Researcher: The target is the PilT protein domain protein from Granulicella mallensis.

Target sequence: MTATSRFTVDTNILIYAVDRSDQAKHMIAEKIVRILIARRAKLPLQCLNEFYRATTRKRLLQPVEAEMIVRKYMLFTDIEAATPEDLLQAMSLHQQDNLQFFDSLLICSAIRTGCTILFSEDFQNGRTFGSLTVHNPFTMEDAELHLLLS

Starting minibinder: MKKAKEKKEIFKEVDKKMEKILQKLIKISKDKKLSLEEYMEQFYEILKDFVDFQLKIMEKTQNFSLKFIKELKKRIDKYADRFDSAIREILSRQ

Predicted starting complex, target first:
């Protein structure tokens, strides 16, 4: 069996969980977030920073609404800030793999904190970075999703 | 409501609800008579109840100090391993 906290999410998953404009993605993201919170999964602080900025810029949420949701994640998940070591590893990964820098930082932080799965729409499904595998949850069957969330 | 009594009652409410949710999760994780569809439906209903509780607690504590919020998180985290174990068992039965 696997370690205590196995998966995390990128910012877009958090946004889909509050954005009903794509109902299919909203429903899947909401399932993921409910399980992430119930299992007290690791959540990169970067995701909350980006969530607040993106949802308020798009006027998807009023600032007080976005803050309430951020506070919910702060209370019910295990928040992890990036470290200087994450920065060093992210710069190396950015140069090697032609990734956007902040994606590299997210990946390195997820690896350091013990995650083996990152749910994200933005990478090729199944792409690996060391011990971390990235999965697009919007292109898989429910049974596969549940297995990865276990 | 910022009284010490209100803070103590919030901790009691959290403990009671966290244990109730956990026992529901454990119960369905061990129930071998449900169809997969019934099993997952009950699981997501329990999670929905938990989300409703989370929102209720956030509303009650929105004006509380950071010190209290840290204490509340520490209290909630005491349930973390038991929740994680029960949920992993539920999800692995796919």
């Amino acid at each position: 069996m696997t370690a205590t906290s196995r998966f995390t999410v990128d910012t877009n998953i958090l946004i889909y969980a509050v954005d009903r404009s794509d109902q299919a993605k909203h429903m899947i993201a909401e399932k993921i977030v409910r399980i992430l919170i119930a299992r007290r999964a690791k959540l990169p602080l970067q995701c909350l920073n980006e969530f607040y900025r993106a949802t308020t810029r798009k006027r998807l949420l009023q600032p007080v609404e976005a803050e309430m949701i951020v506070r919910k994640y702060m209370l019910f998940t295990d928040i992890e800030a990036a470290t200087p070591e994450d920065l060093l590893q992210a710069m190396s990964l950015h140069q090697q793999d032609n990734l956007q820098f902040f994606d590299s930082l997210l990946i390195c932080s997820a690896i350091r904190t013990g995650c083996t799965i990152l749910f994200s729409e933005d990478f090729q499904n199944g792409r690996t970075f060391g011990s971390l595998t990235v999965h697009n949850p919007f292109t898989m069957e429910d049974a596969e999703l549940h297995l990865l969330l276990s | 409501m910022k009284k010490a009594k209100e803070k103590k009652e919030i901790f009691k409410e959290v403990d009671k609800k966290m244990e109730k949710i956990l026992q529901k999760l454990i119960k369905i994780s061990k129930d071998k008579k449900l169809s997969l569809e019934e099993y997952m439906e009950q699981f997501y209903e329990i999670l929905k109840d938990f989300v409703d509780f989370q929102l209720k607690i956030m509303e009650k504590t929105q004006n509380f100090s950071l010190k209290f919020i840290k204490e509340l998180k520490k209290r909630i985290d005491k349930y973390a391993d038991r929740f994680d174990s029960a949920i992993r068992e539920i999800l692995s039965r796919q």

Modeller: All the structures and binding outcomes here are computed predictions, and none has been measured.

Researcher: What happens with Gln54 to Ala, in the binder's second helix?

Modeller: It is predicted to bind better and becomes the baseline. Gln54 rests against target Phe76, and alanine keeps that contact while adding target Lys72. Along the same helix, Tyr44 gains a backbone hydrogen bond with target Arg34, Leu47 reaches target Ile35, and Lys48 meets Arg34. A smaller side chain may let the helix settle closer.

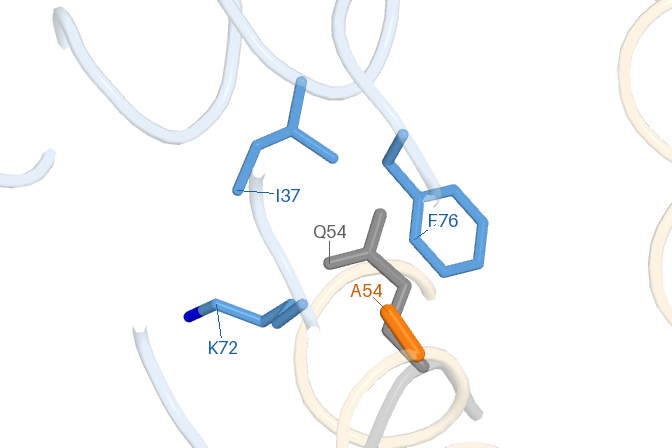
Gln54 to Ala beside target Ile37, Lys72 and Phe76, with the old side chain gray, the new one orange and the target's residues blue. The close-ups each come from a single predicted structure, whose polar contacts are dashed; some don't hold up in repeat predictions, and the text doesn't count them.

Researcher: And Gln62 to Leu, in the loop after that helix?

Modeller: This is predicted to weaken binding greatly, so Gln62 stays. Glutamine lies against target Met68, but the mutant has no reliable placement on the target. Leucine would seem a reasonable neighbour for methionine, so the old contact doesn't explain the result.

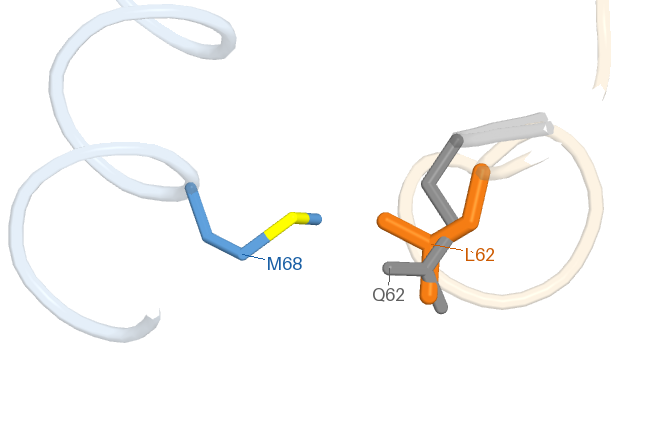
Gln62 to Leu near target Met68, with the mutant overlaid on the baseline's pose.

Researcher: What about Leu91 to Glu, near the end of the binder's third helix?

Modeller: It is predicted to bind far worse and is dropped. Leu91 nestles among target Ile35, His146, Leu149 and Ser150, whereas glutamate only grazes Leu147 and Ser150. Binder Met40, Phe43 and Leu47 find new partners, suggesting a shifted pose. A charged group is probably hard to accommodate in this largely hydrophobic patch.

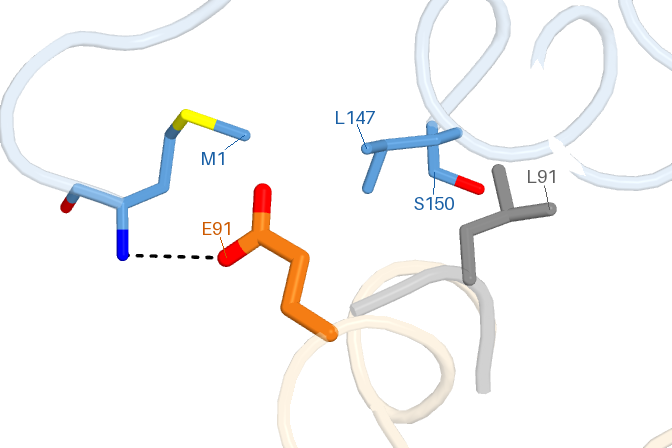
Leu91 to Glu with target Met1, Leu147 and Ser150, the old binder overlaid on the new pose.

Researcher: How does Leu91 to Val compare with the baseline?

Modeller: It underperforms in silico, so leucine stays. Of leucine's target partners, valine retains only Ser150. Binder Ile76 gains a backbone hydrogen bond to target Arg40, but binder Gln62 leaves target Met68, and binder Lys73 loses its bond to the backbone of target Met74. Valine is hydrophobic but apparently too short to fill the site.

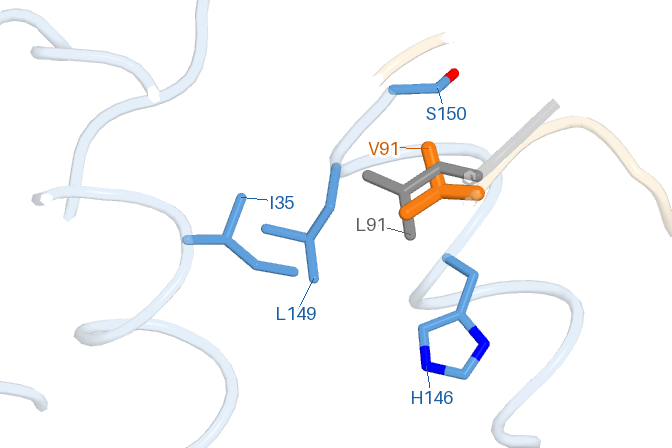
Leu91 to Val with target Ile35, His146, Leu149 and Ser150.

Researcher: What does Leu72 to Ala do, earlier in the third helix?

Modeller: It is predicted to destabilize the complex severely and is discarded. Binder Leu72 presses against target Leu75, and with alanine no dependable pose emerges. The lost bulk may matter for that hydrophobic contact, for the binder's own helix packing, or both.

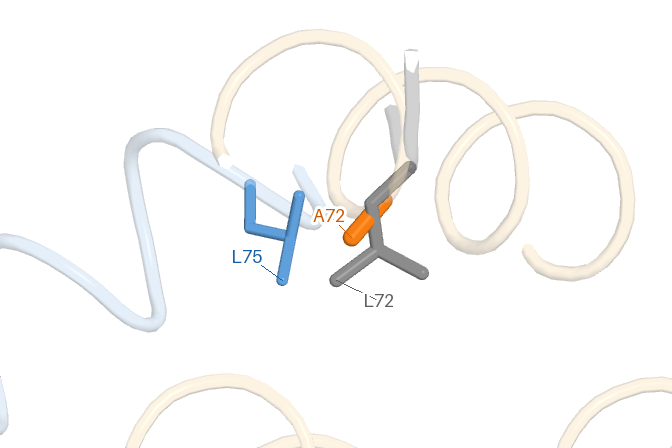
Leu72 to Ala near target Leu75, with the mutant overlaid on the baseline's pose.

Researcher: And Arg88 to Lys, also in the third helix?

Modeller: Predicted binding is about the same, and arginine stays. Arg88 contacts target Arg39 and Ser150, despite sharing Arg39's positive charge. Lysine keeps both partners and adds a hydrogen bond to target Thr4. Either long, basic side chain seems to serve.

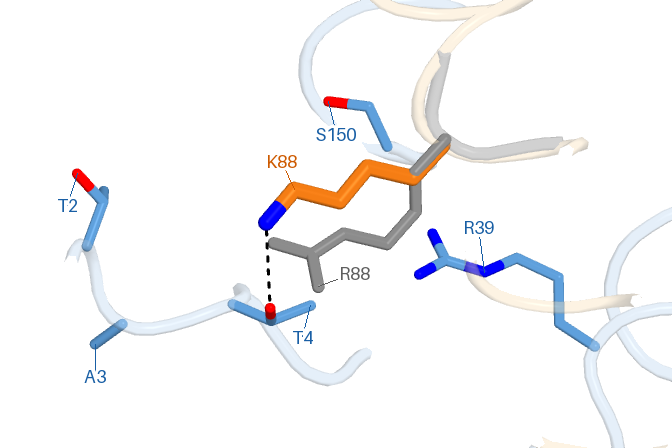
Arg88 to Lys with target Thr2, Ala3, Thr4, Arg39 and Ser150.

Researcher: Back at binder position 91, what about Leu91 to Ser?

Modeller: It is predicted to bind worse and isn't kept. Serine gives up target Ile35, His146 and Leu149 and just brushes Leu147 and Ser150, while binder Met40 picks up target Asp142. Taken with glutamate and valine, this suggests the site needs both leucine's reach and its hydrophobicity.

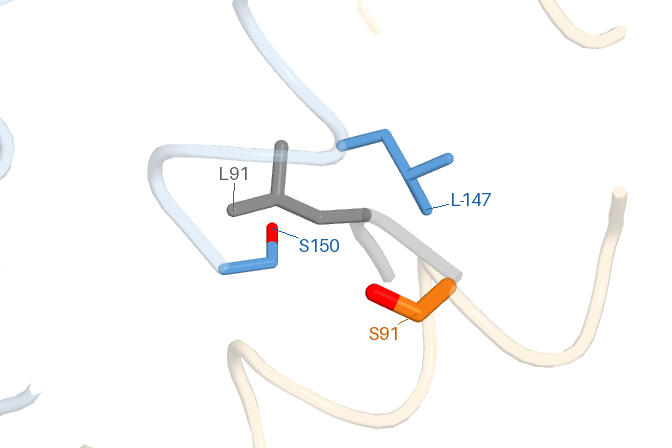
Leu91 to Ser with target Leu147 and Ser150, the old binder overlaid on the new pose.

Researcher: How does Ile69 to Lys, in the binder's third helix, fare?

Modeller: It underperforms by a wide margin in silico and is set aside. Binder Ile69 has only a glancing contact with target Leu75, yet the mutant cannot be placed with confidence. So faint a contact doesn't account for this. Lysine might disturb the binder's own packing, or be repelled by the target's basic surface.

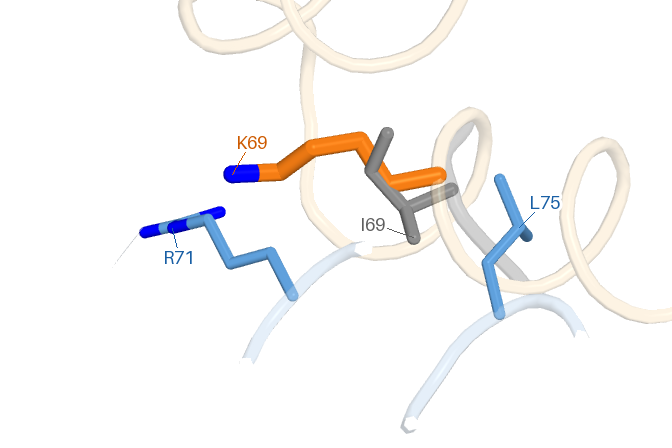
Ile69 to Lys near target Arg71 and Leu75, with the mutant overlaid on the baseline's pose.

Researcher: What about Ile76 to Phe, further along that helix?

Modeller: It performs about equally in silico, so isoleucine stays. Both side chains lie against target Leu75 and Phe76. With the ring present, binder Ala54 loses target Lys72, and binder Lys73 loses its hydrogen bonds to the backbone of target Met74 and Thr77. The patch seems to accept either hydrophobic shape, with no reward for extra bulk.

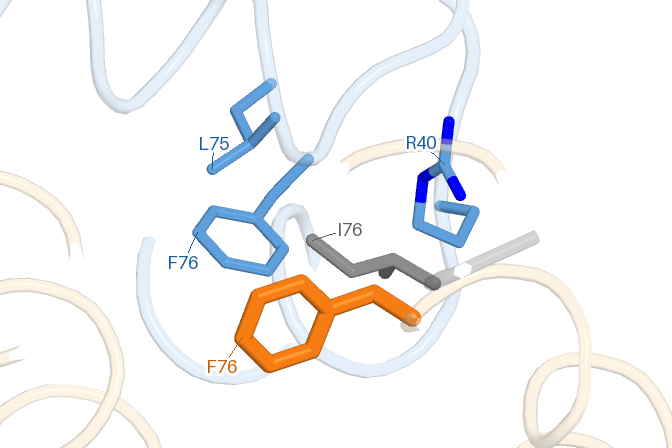
Binder Ile76 to Phe with target Arg40, Leu75 and Phe76.

Researcher: And Leu47 to Ile, in the second helix?

Modeller: That is predicted to weaken binding, and Leu47 remains. Leucine touches target Arg34 and Ile35, but isoleucine reaches only Arg34. Binder Tyr44 also loses Ile35 and its backbone hydrogen bond with Arg34. The two side chains are isomers, so shape is the likely cause: isoleucine branches closer to the backbone.

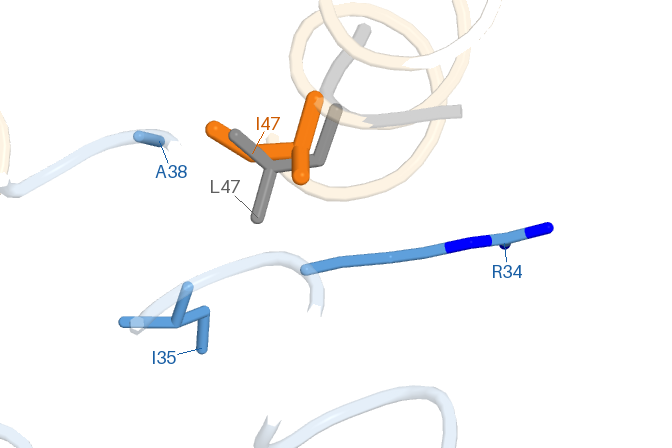
Leu47 to Ile with target Arg34, Ile35 and Ala38.

Researcher: One turn along, what does Val51 to Asn do?

Modeller: It is predicted to strengthen binding, and joins Ala54 in the baseline. Valine contacts target Arg34. Asparagine keeps that, adds target Ile37 and forms a hydrogen bond to target Lys72, which binder Leu55 now touches too. Binder Tyr44 gives up the same contacts as in the previous mutant, so those appear dispensable. A polar amide plausibly suits this spot between basic residues better than valine.

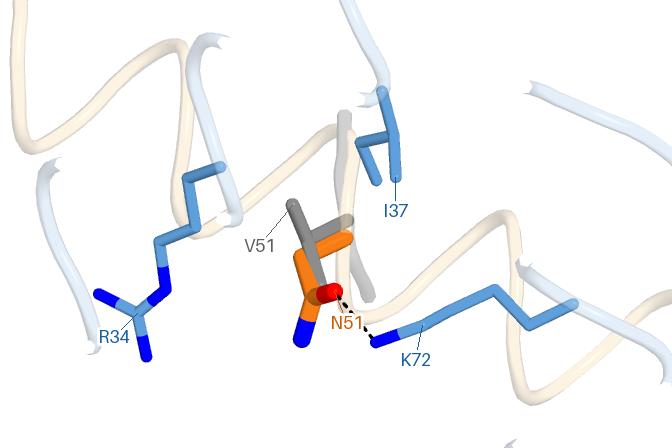
Val51 to Asn with target Arg34, Ile37 and Lys72.

Researcher: What about Met40 to His, earlier in that helix?

Modeller: Predicted binding is essentially unchanged, so methionine stays. Met40 leans on target His146. Histidine does too and adds a hydrogen bond to it, while binder Tyr44 regains target Ile35. The new bond may merely repay the cost of taking polar groups out of water.

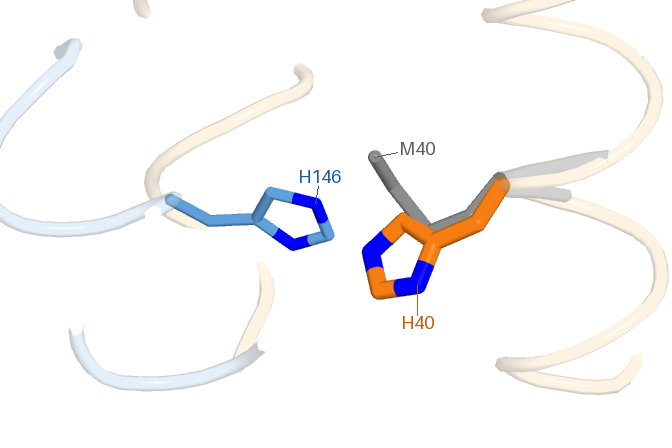
Met40 to His with target His146.

Researcher: And Ile87 to Val, in the third helix?

Modeller: It outperforms the baseline in silico and is carried forward. Isoleucine contacts target Ala38 and Arg39, and valine keeps only Arg39. Elsewhere, binder Leu55 gains target Ile69. Trimming the side chain may let the binder seat itself more comfortably, though the local contacts don't explain the gain.

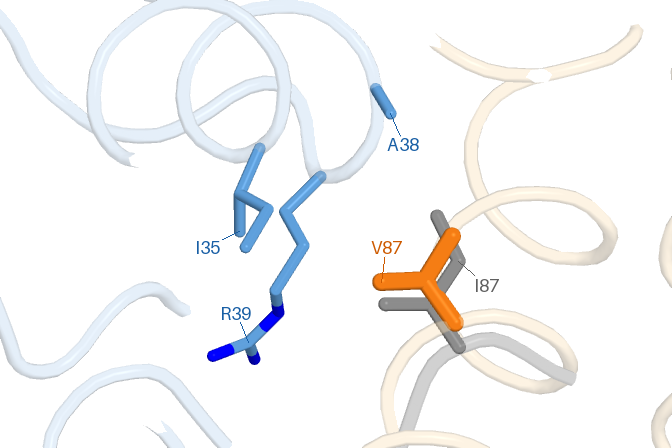
Ile87 to Val with target Ile35, Ala38 and Arg39.

Researcher: How about Asp84 to His, a turn before it?

Modeller: It is predicted to destabilize the complex, so aspartate stays. Asp84 forms a salt bridge with target Arg39. Histidine hydrogen-bonds to that arginine and touches target Ala3 and Thr4, but the charge pairing is gone, and binder Arg88 no longer rests on Arg39. The negative charge seems worth more than the added contacts.

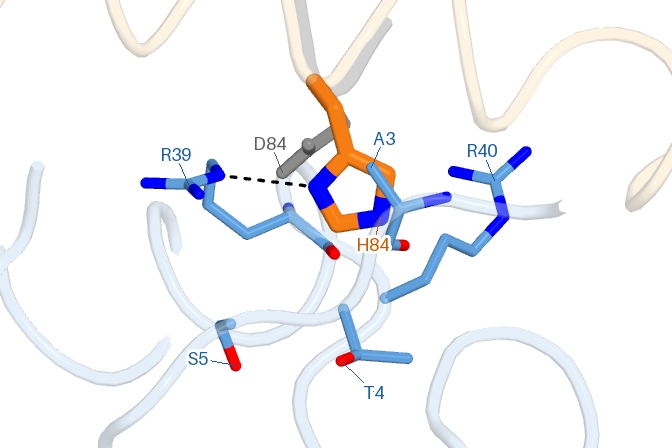
Asp84 to His with target Ala3, Thr4, Ser5, Arg39 and Arg40.

Researcher: What does the loop mutation Gln62 to Leu do on the present baseline?

Modeller: It is predicted to bind about as well, and glutamine stays. Leucine trades target Met68 for Val64, Glu67 and Arg71, while binder Lys73 loses its bond to the backbone of target Thr77. This mutation fared far worse before Asn51 and Val87 were present, so its predicted effect seems to depend on the rest of the binder.

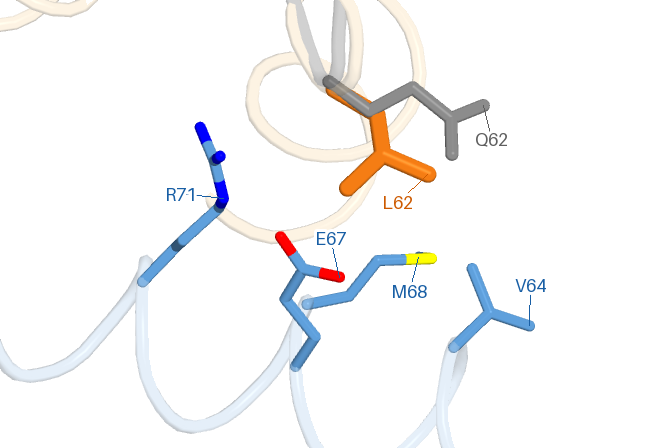
Gln62 to Leu with target Val64, Glu67, Met68 and Arg71.

Researcher: Which design is best overall?

Modeller: The one combining Gln54 to Ala, Val51 to Asn and Ile87 to Val. It is predicted to bind far better than the starting design, with a confidently modelled interface.

Final sequence: MKKAKEKKEIFKEVDKKMEKILQKLIKISKDKKLSLEEYMEQFYEILKDFNDFALKIMEKTQNFSLKFIKELKKRIDKYADRFDSAVREILSRQ

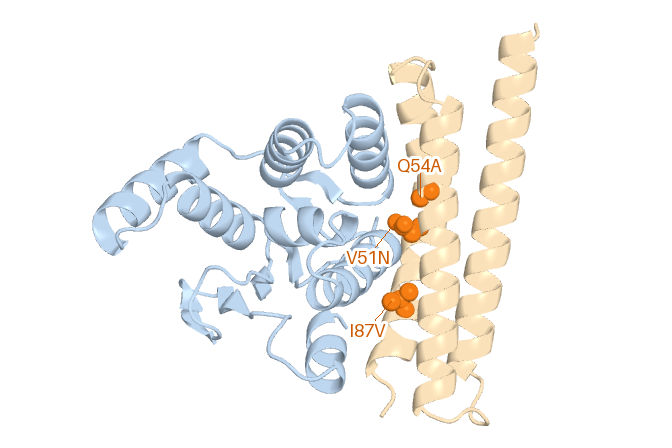
The whole final complex, with the target pale blue, the binder pale orange and the side chains that differ from the start as orange spheres.

Researcher: So what does this target want from a binder?

Modeller: The predictions favor hydrophobic side chains of the right shape, supported by polar partners for the target's basic residues. On the binder, that means Leu91 against target Ile35, His146 and Leu149, Leu47 against target Arg34 and Ile35, and Leu72 against target Leu75. Binder position 76 takes isoleucine or phenylalanine against target Leu75 and Phe76. Binder Asp84 pairs with target Arg39, and binder Asn51 hydrogen-bonds to target Lys72. Binder Asp77 also pairs with target Arg40, though no mutant tests it.

Smaller side chains are favored at binder positions 54 and 87, while 40 and 88 tolerate the swaps tried. The predictions argue against shorter or polar residues at 91, isoleucine at 47, alanine at 72, lysine at 69 and giving up the acid at 84. Leucine at 62 offers no predicted gain and can be costly.